Designing a nanobody against ribosomal protein uS8

The target is bacterial small ribosomal subunit protein uS8: MMVTDPISNMLIAIKNGAKAGKETVIIPHSNLKYAIASLLEREGYIKNVNKRGKKVKKFIACDIVYGTDKKTAKLTDLKRISKPSCRVYCPVGEIRNVRNGFGLAVFSTPKGLLTDREARAQKVGGELMFKIW

The starting nanobody, numbered sequentially along its chain, is: QVQLQESGGGLVQPGGSLRLSCAASGSISSINTAGWYRQDPGKGRELVALIYPNGNTLYAGSVKGRFTISRDNAKNTVYLEMSSLKPEDTAVYYCNARVWLGSGFGPYFWGQGTQVTVSS

Predicted starting complex, target first:
Amino acid sequence: MMVTDPISNMLIAIKNGAKAGKETVIIPHSNLKYAIASLLEREGYIKNVNKRGKKVKKFIACDIVYGTDKKTAKLTDLKRISKPSCRVYCPVGEIRNVRNGFGLAVFSTPKGLLTDREARAQKVGGELMFKIW
Amino acid sequence: QVQLQESGGGLVQPGGSLRLSCAASGSISSINTAGWYRQDPGKGRELVALIYPNGNTLYAGSVKGRFTISRDNAKNTVYLEMSSLKPEDTAVYYCNARVWLGSGFGPYFWGQGTQVTVSS
């Protein structure tokens, strides 16, 4: 039986959009997806995050951020870690740097979605959702 | 090689104000997420404030309303304006920043620290 993972689909869409040089990626809306997009925007990987569409069929629009050459996205890669089929939790004492500090990890915590740096600072652990670099 | 250099620390009386600066230099294109941490002797570093590339900020509860973090992207500099200073704000203050190198993000860098002392 195949287990669906809407978050993995979102991350793949962003990764593929960045690799293809797209300006904007459109993702089916959910509150969790919007929180993830907002986190990625504040961390500088995407911009102009907004909701579009009607009440019953909403989408998230987000623009890919590129470097000075306008071809190389600031996003290099994403890796989904915790999945519906296999959840991964990490206590605060076991939170480690991503790619020797070059990347970020995103946690779902009792205090909301936090990066590894934020989770450490707020002394909370949580579900390790994905890594980005 | 990327360097962060803090300045602006010193001795100040309770109720006083200071402005800390953190200038980034070296092979960088821009500052990404940056912030200030502080450390008492014998303790770990604690978050004071963060500023994100989109301008959003985050403050520790103990400093909210008294401290303001800001940035000047043209100068690759991050500031911490501290007012209504209390003796418990005495610490070494460290700048911490993630930078965009032009071809990718670098790791988080730390400055060497600047001493802030609040006492009569």

All structures and outcomes here are computed predictions, and none comes from an experiment.

1. Problem: What happens with N32R in CDR1 and Y108E in CDR3? Solution: The pair is predicted to weaken binding, so the starting design stays. Originally, binder N32 hydrogen-bonds to the backbone of target E43, and binder Y108 rests against target L104 and R117. The variant cannot be placed reliably on the target. Losing either contact could matter, but the two swaps cannot be judged separately.

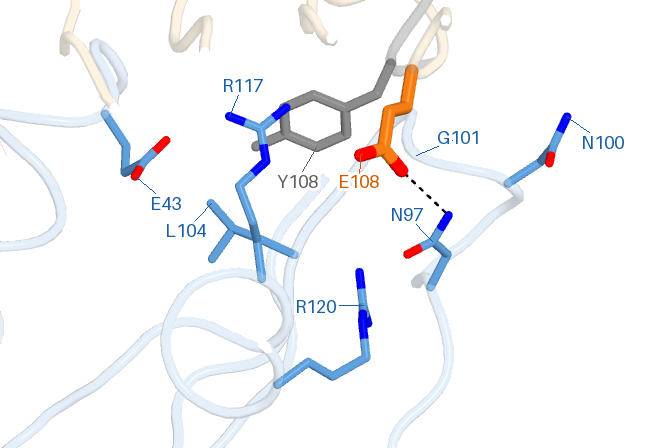
Y108E is shown with target residues including L104 and R117, with the old side chain gray, the new one orange and the target's residues blue. Here and below, any dashes link polar atoms that lie close in one sampled model; only those that persist from model to model count as bonds in the text.

2. Problem: How does CDR3 respond to R98A and W100Y? Solution: The result is a large predicted loss, and neither swap is kept. Binder R98 hydrogen-bonds to target Y45 and the F102 backbone and lies against target L104, while binder W100 covers target K74. Alanine can reproduce neither arginine's reach nor its hydrogen bonds. That is a plausible cause, though the variant's position is uncertain and W100Y may contribute.

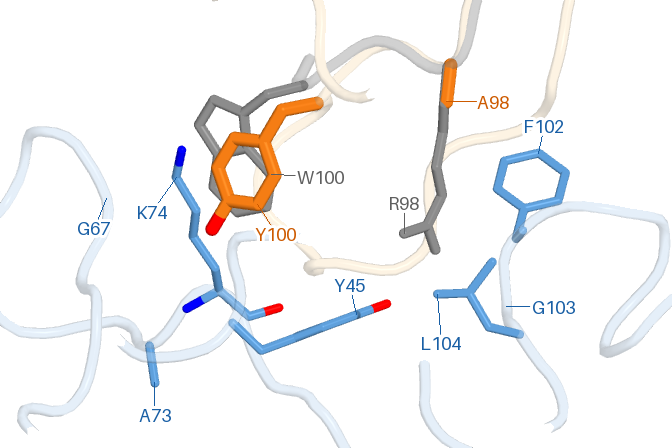
R98A and W100Y are overlaid on the earlier pose, with target Y45, K74, F102 and L104.

3. Problem: What follows from T33A in CDR1 with N56R in CDR2? Solution: This variant is superior by the score and becomes the best design so far. Binder T33 gives up its hydrogen bond to target E43, and the alanine only grazes target E43 and R117. Binder N56 has no stable contact, and its replacement puts a positive charge near target R42, which is also positive. These contacts do not explain the gain.

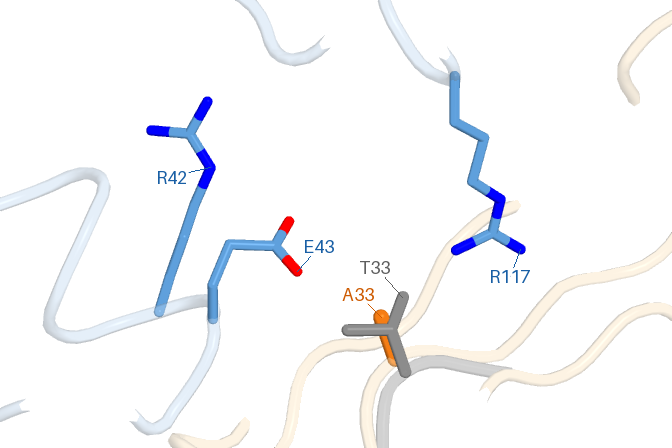
T33A is shown with target R42, E43 and R117.

4. Problem: How does N32G in CDR1 fare alongside F105Y in CDR3? Solution: Together they are predicted to impair binding and are dropped. Glycine loses the hydrogen bond from binder N32 to the target E43 backbone. The new tyrosine bonds to that backbone while keeping the ring's contacts with target Y45 and K74, and binder Y108 gains a hydrogen bond to target R117. Added hydrogen bonds evidently do not guarantee a better design.

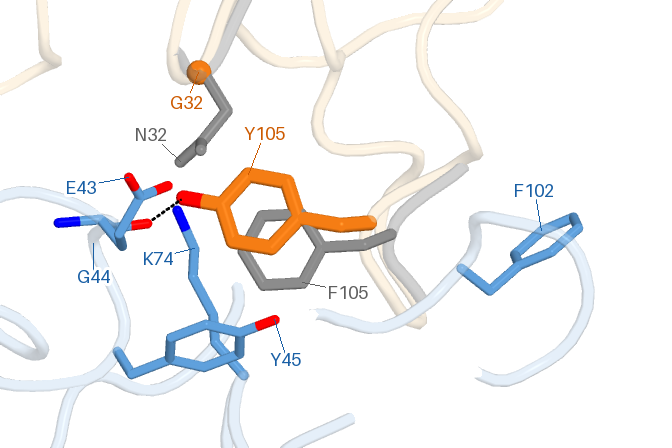
F105Y and N32G appear with target E43, Y45 and K74.

5. Problem: What does F105Y do alone? Solution: It is inferior by the score, so phenylalanine stays. Either ring lies against target Y45 and K74, and this time the added hydroxyl bonds to the backbone of target G44. One possible reading is that taking the hydroxyl out of water costs more than its hydrogen bond repays.

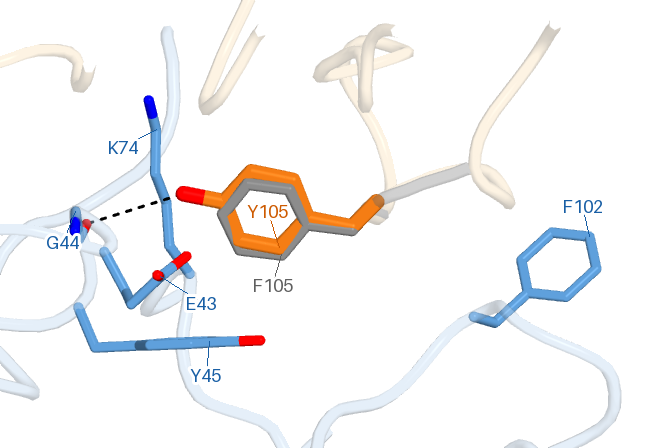
F105Y is drawn beside target G44, Y45 and K74.

6. Problem: What is the effect of W100E in CDR3? Solution: The swap brings a predicted loss and is set aside. Binder W100 lies against target K74, whereas glutamate forms a salt bridge with it. Binder F105 also gains contact with target G44, and binder R98 loses contact with target L104. Lysine carries its charge on a long hydrocarbon chain, and here a broad ring may suit it better than an opposite charge.

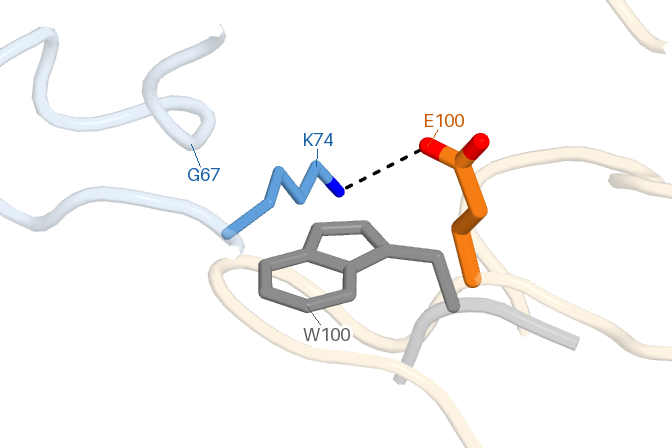
W100E is shown with target G67 and K74.

7. Problem: What comes of N32H in CDR1 with R98L in CDR3? Solution: Binding is predicted to weaken greatly, and both swaps are discarded. The variant has no dependable modelled position. Leucine offers a nonpolar surface but cannot replace binder R98's hydrogen bonds to target Y45 and the F102 backbone. Histidine may also disturb binder N32's bond to the target E43 backbone, so neither swap can take the blame alone.

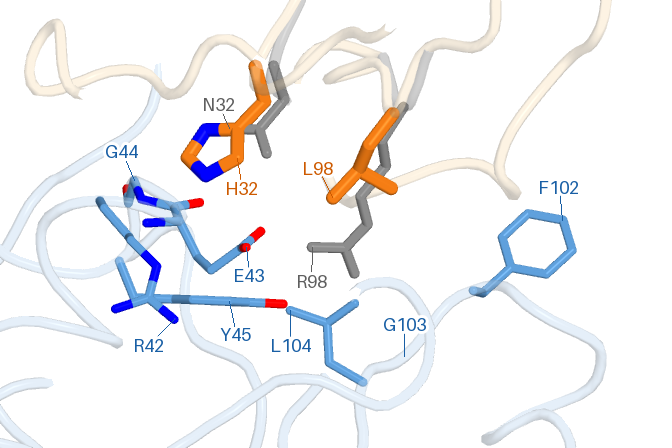
R98L and N32H are overlaid on the earlier pose, with target E43, Y45, F102 and L104.

8. Problem: How does A33Q in CDR1 change the design? Solution: It is predicted to impair binding, so alanine remains. Where alanine only brushes target E43 and R117, glutamine makes a hydrogen bond to E43. Meanwhile, binder R98 loses its contact with target L104. The longer side chain may unsettle neighboring packing enough to outweigh the new bond.

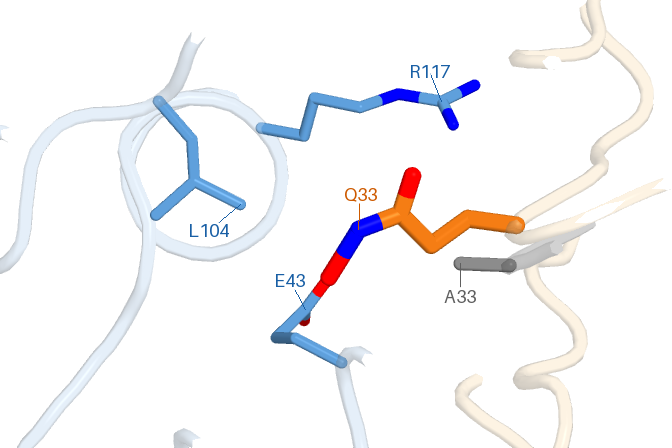
A33Q appears with target E43, L104 and R117.

9. Problem: What does F105G do in CDR3? Solution: This single swap gives a large predicted loss and is not kept. Glycine removes the ring that sits against target Y45 and K74, and the variant cannot be positioned with confidence. The ring probably supplies important packing, although glycine may also loosen the loop. Phenylalanine is favored over both glycine and tyrosine here.

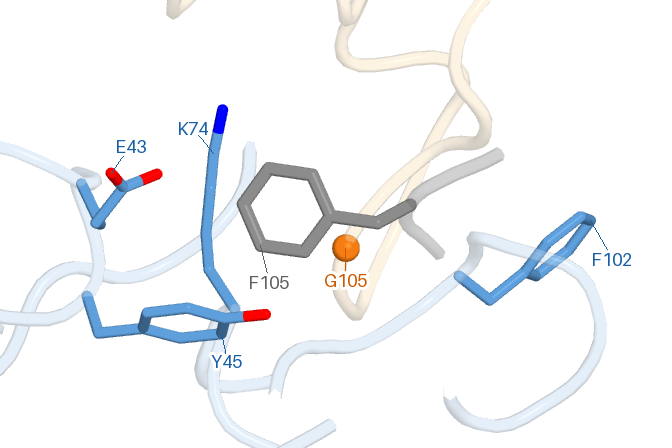
F105G is drawn with target E43, Y45, K74 and F102.

10. Problem: How do the adjacent CDR2 swaps P53S and N54D fare? Solution: They are predicted to strengthen binding, and both enter the best design so far. Binder P53 only skims target R42, E43 and G44, while serine hydrogen-bonds to the R42 backbone, including a backbone-to-backbone bond. Serine has a backbone NH and a hydroxyl, both missing from proline, which may allow this fit. Binder D54 keeps asparagine's contact with target R42, despite lying near the negative target E41. Binder R56 now forms a salt bridge with target E41 and bonds to the side chain and backbone of target S38. The loop seems to settle more favorably, though neither swap is isolated.

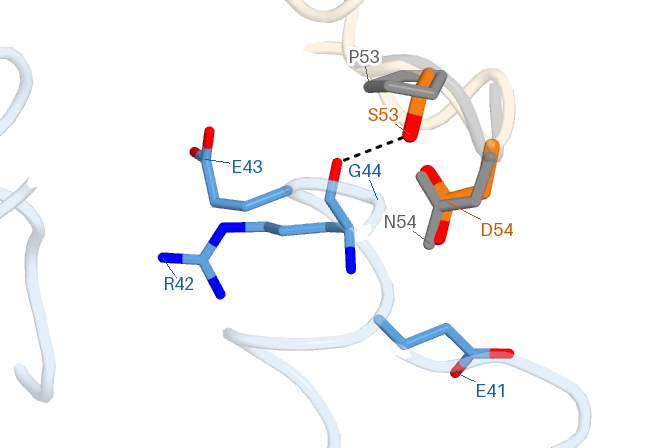
P53S and N54D are shown with target E41, R42, E43 and G44.

11. Problem: What happens when CDR2 takes Y52L and R56G? Solution: The variant is far inferior by the score and is dropped. Binder Y52 lies across target R42, E43 and E118 and hydrogen-bonds to E118, while binder R56 engages target S38, E41 and R42. Leucine lacks the ring and hydroxyl, and glycine has no side chain. The new arrangement is uncertain, but together the swaps probably remove much of this loop's contact.

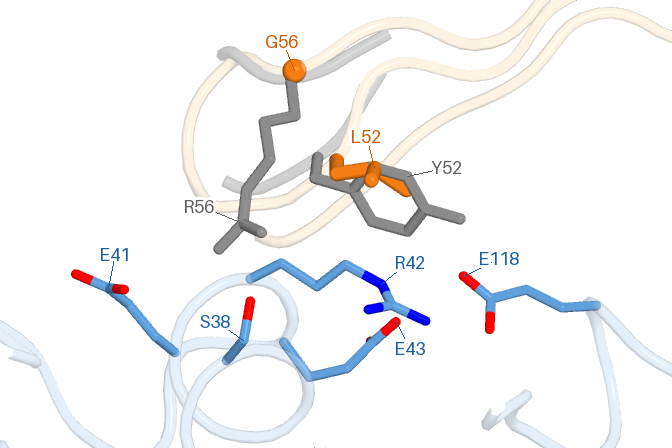
Y52L and R56G are overlaid on the earlier pose, with target S38, E41, R42 and E118.

12. Problem: What results from L50I in CDR2 with G102I in CDR3? Solution: The predicted loss is large, so neither is carried forward. Binder L50 grazes target R117 and E118, and isoleucine sits more fully against R117. Binder position 102 loses its faint contact with target T68. Elsewhere, binder S53 loses its backbone-to-backbone bond with target R42, and binder R56 its bonds to target S38. These indirect losses may explain more than the local changes do.

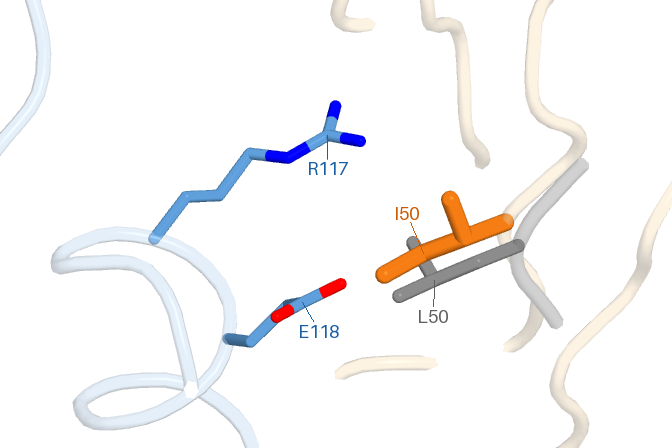
L50I appears beside target R117 and E118.

13. Problem: How about S53D in CDR2 with G102N in CDR3? Solution: The pair is predicted to impair binding severely and is discarded. Binder S53 bonds to the backbone of target R42, whereas binder G102 hardly reaches target T68. Aspartate would add negative charge beside binder D54 and near target E41 and E43. Repulsion is plausible, but no reliable structure supports it, and replacing the flexible glycine could also matter.

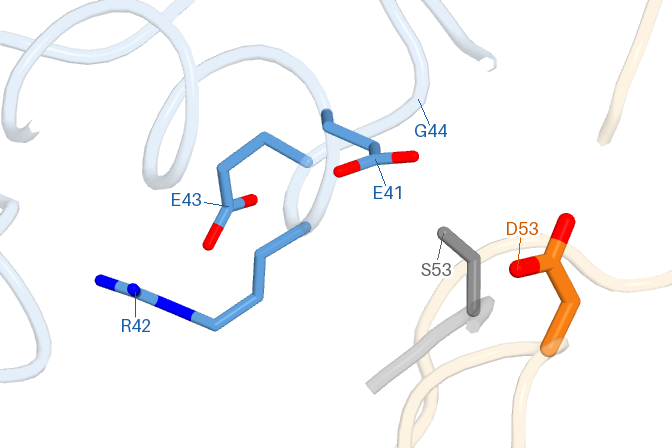
S53D is drawn with target E41, R42, E43 and G44.

14. Problem: What do A34Q in CDR1 and L58Q in CDR2 do together? Solution: They leave the design far inferior by the score, and both are dropped. Binder A34 makes only glancing contact with target R117, as binder L58 does with target Q122. The variant's placement is unresolved, and such light contacts do not explain so large a loss.

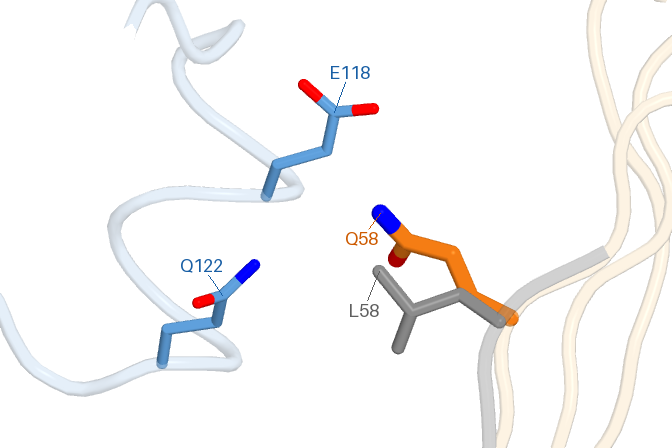
L58Q is overlaid on the earlier pose, with target E118 and Q122.

15. Problem: What is the effect of G106S in CDR3? Solution: It yields a predicted gain and joins the best design so far. Glycine and serine both just brush target G101 and F102, so the contacts offer no explanation. Serine allows fewer backbone shapes and may steady the loop between binder F105 and P107, which both lie against the target.

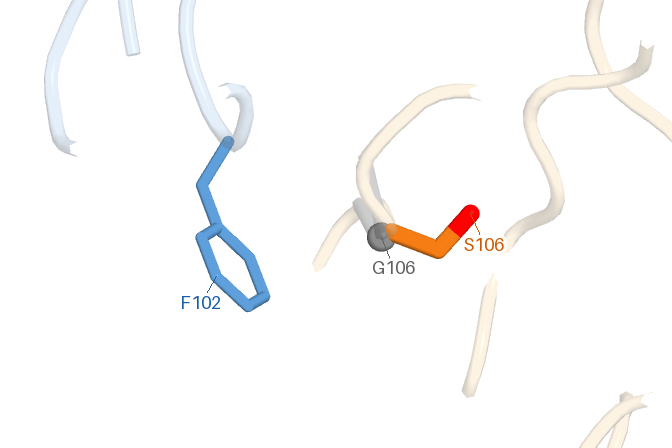
G106S is shown beside target F102.

16. Problem: How does CDR1 respond to N32L? Solution: The swap is predicted to weaken binding sharply, so asparagine stays. Leucine trades the hydrogen bond to the target E43 backbone for contact with target K74, to which binder S30 now bonds. Binder R98 leaves the target F102 backbone and gains a salt bridge and a backbone hydrogen bond with target E43. Binder R56 loses its bonds to target S38. This spread of changes suggests that binder N32 helps keep the loops aligned on the target.

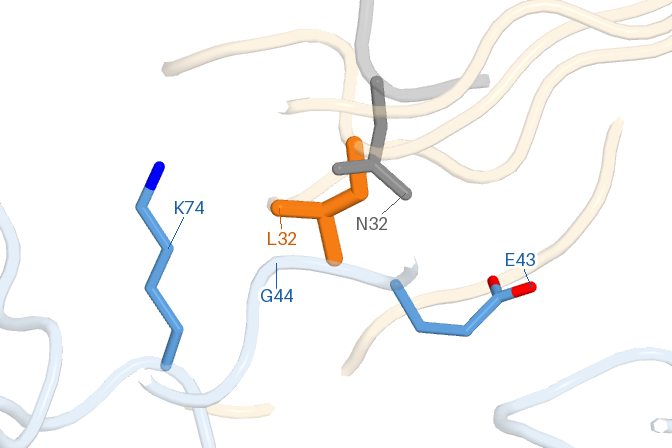
N32L appears with target E43, G44 and K74.

17. Problem: What follows from Y52K in CDR2 with S106Q in CDR3? Solution: A large predicted loss follows, and neither swap is kept. Binder S106 has only slight contact with target G101 and F102, while binder Y52 spans target R42, E43 and E118. Lysine might pair with those glutamates, but it lacks the flat ring and could repel target R42. With two swaps and no trustworthy placement, the cause remains open.

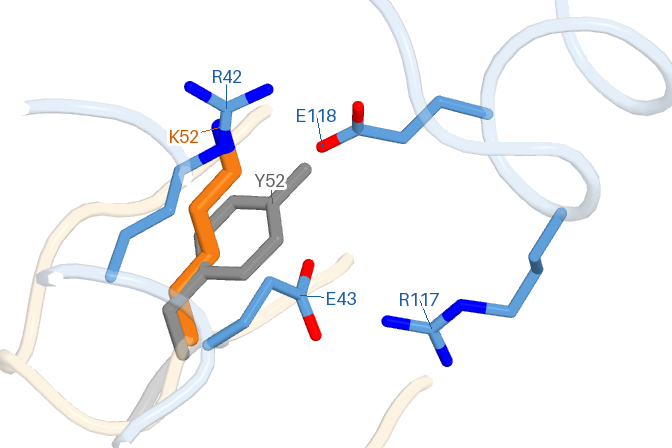
Y52K is overlaid on the earlier pose, with target R42, E43, R117 and E118.

The best design overall carries T33A, P53S, N54D, N56R and G106S. It is far superior to the start by the score, and its interface is predicted with confidence.

Its sequence is: QVQLQESGGGLVQPGGSLRLSCAASGSISSINAAGWYRQDPGKGRELVALIYSDGRTLYAGSVKGRFTISRDNAKNTVYLEMSSLKPEDTAVYYCNARVWLGSGFSPYFWGQGTQVTVSS

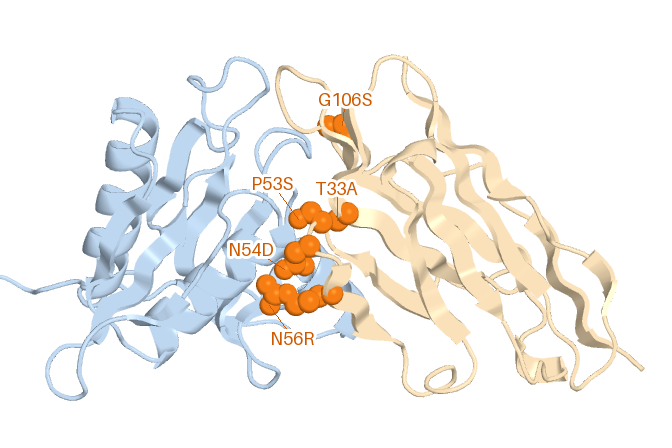
The whole final complex is shown with the target pale blue, the binder pale orange and the side chains that differ from the start as orange spheres.

What does this target want from a binder? Along the target helix bearing S38, E41, R42 and E43, the predictions favor a CDR2 that combines an aromatic ring with well-placed polar groups. Binder Y52 covers target R42 and E43 and bonds to target E118. Binder S53, gained together with D54, meets the target R42 backbone, and the long, positive binder R56 reaches target S38 and E41. In CDR1, the predictions favor asparagine at 32 for its bond to the target backbone, and the small alanine over glutamine at 33.

In CDR3, they favor arginine at 98 to reach target Y45, F102 and L104, tryptophan at 100 against target K74, phenylalanine at 105 against target Y45 and K74, and serine at 106. Binder N96 and Y108 bond to target R117, binder P107 rests on target G101 and F102, and the framework residue L47 meets target A121, though no variant isolates these contacts.

The predictions argue against removing the ring at binder position 105 or adding a hydroxyl to it, and against leucine at 32 or glutamate at 100. Every variant that replaces binder Y52 or R98 shows a large predicted loss, although each carries a second swap. In general, they favor preserving the existing packing and backbone bonds over trading them for a new hydrogen bond or salt bridge.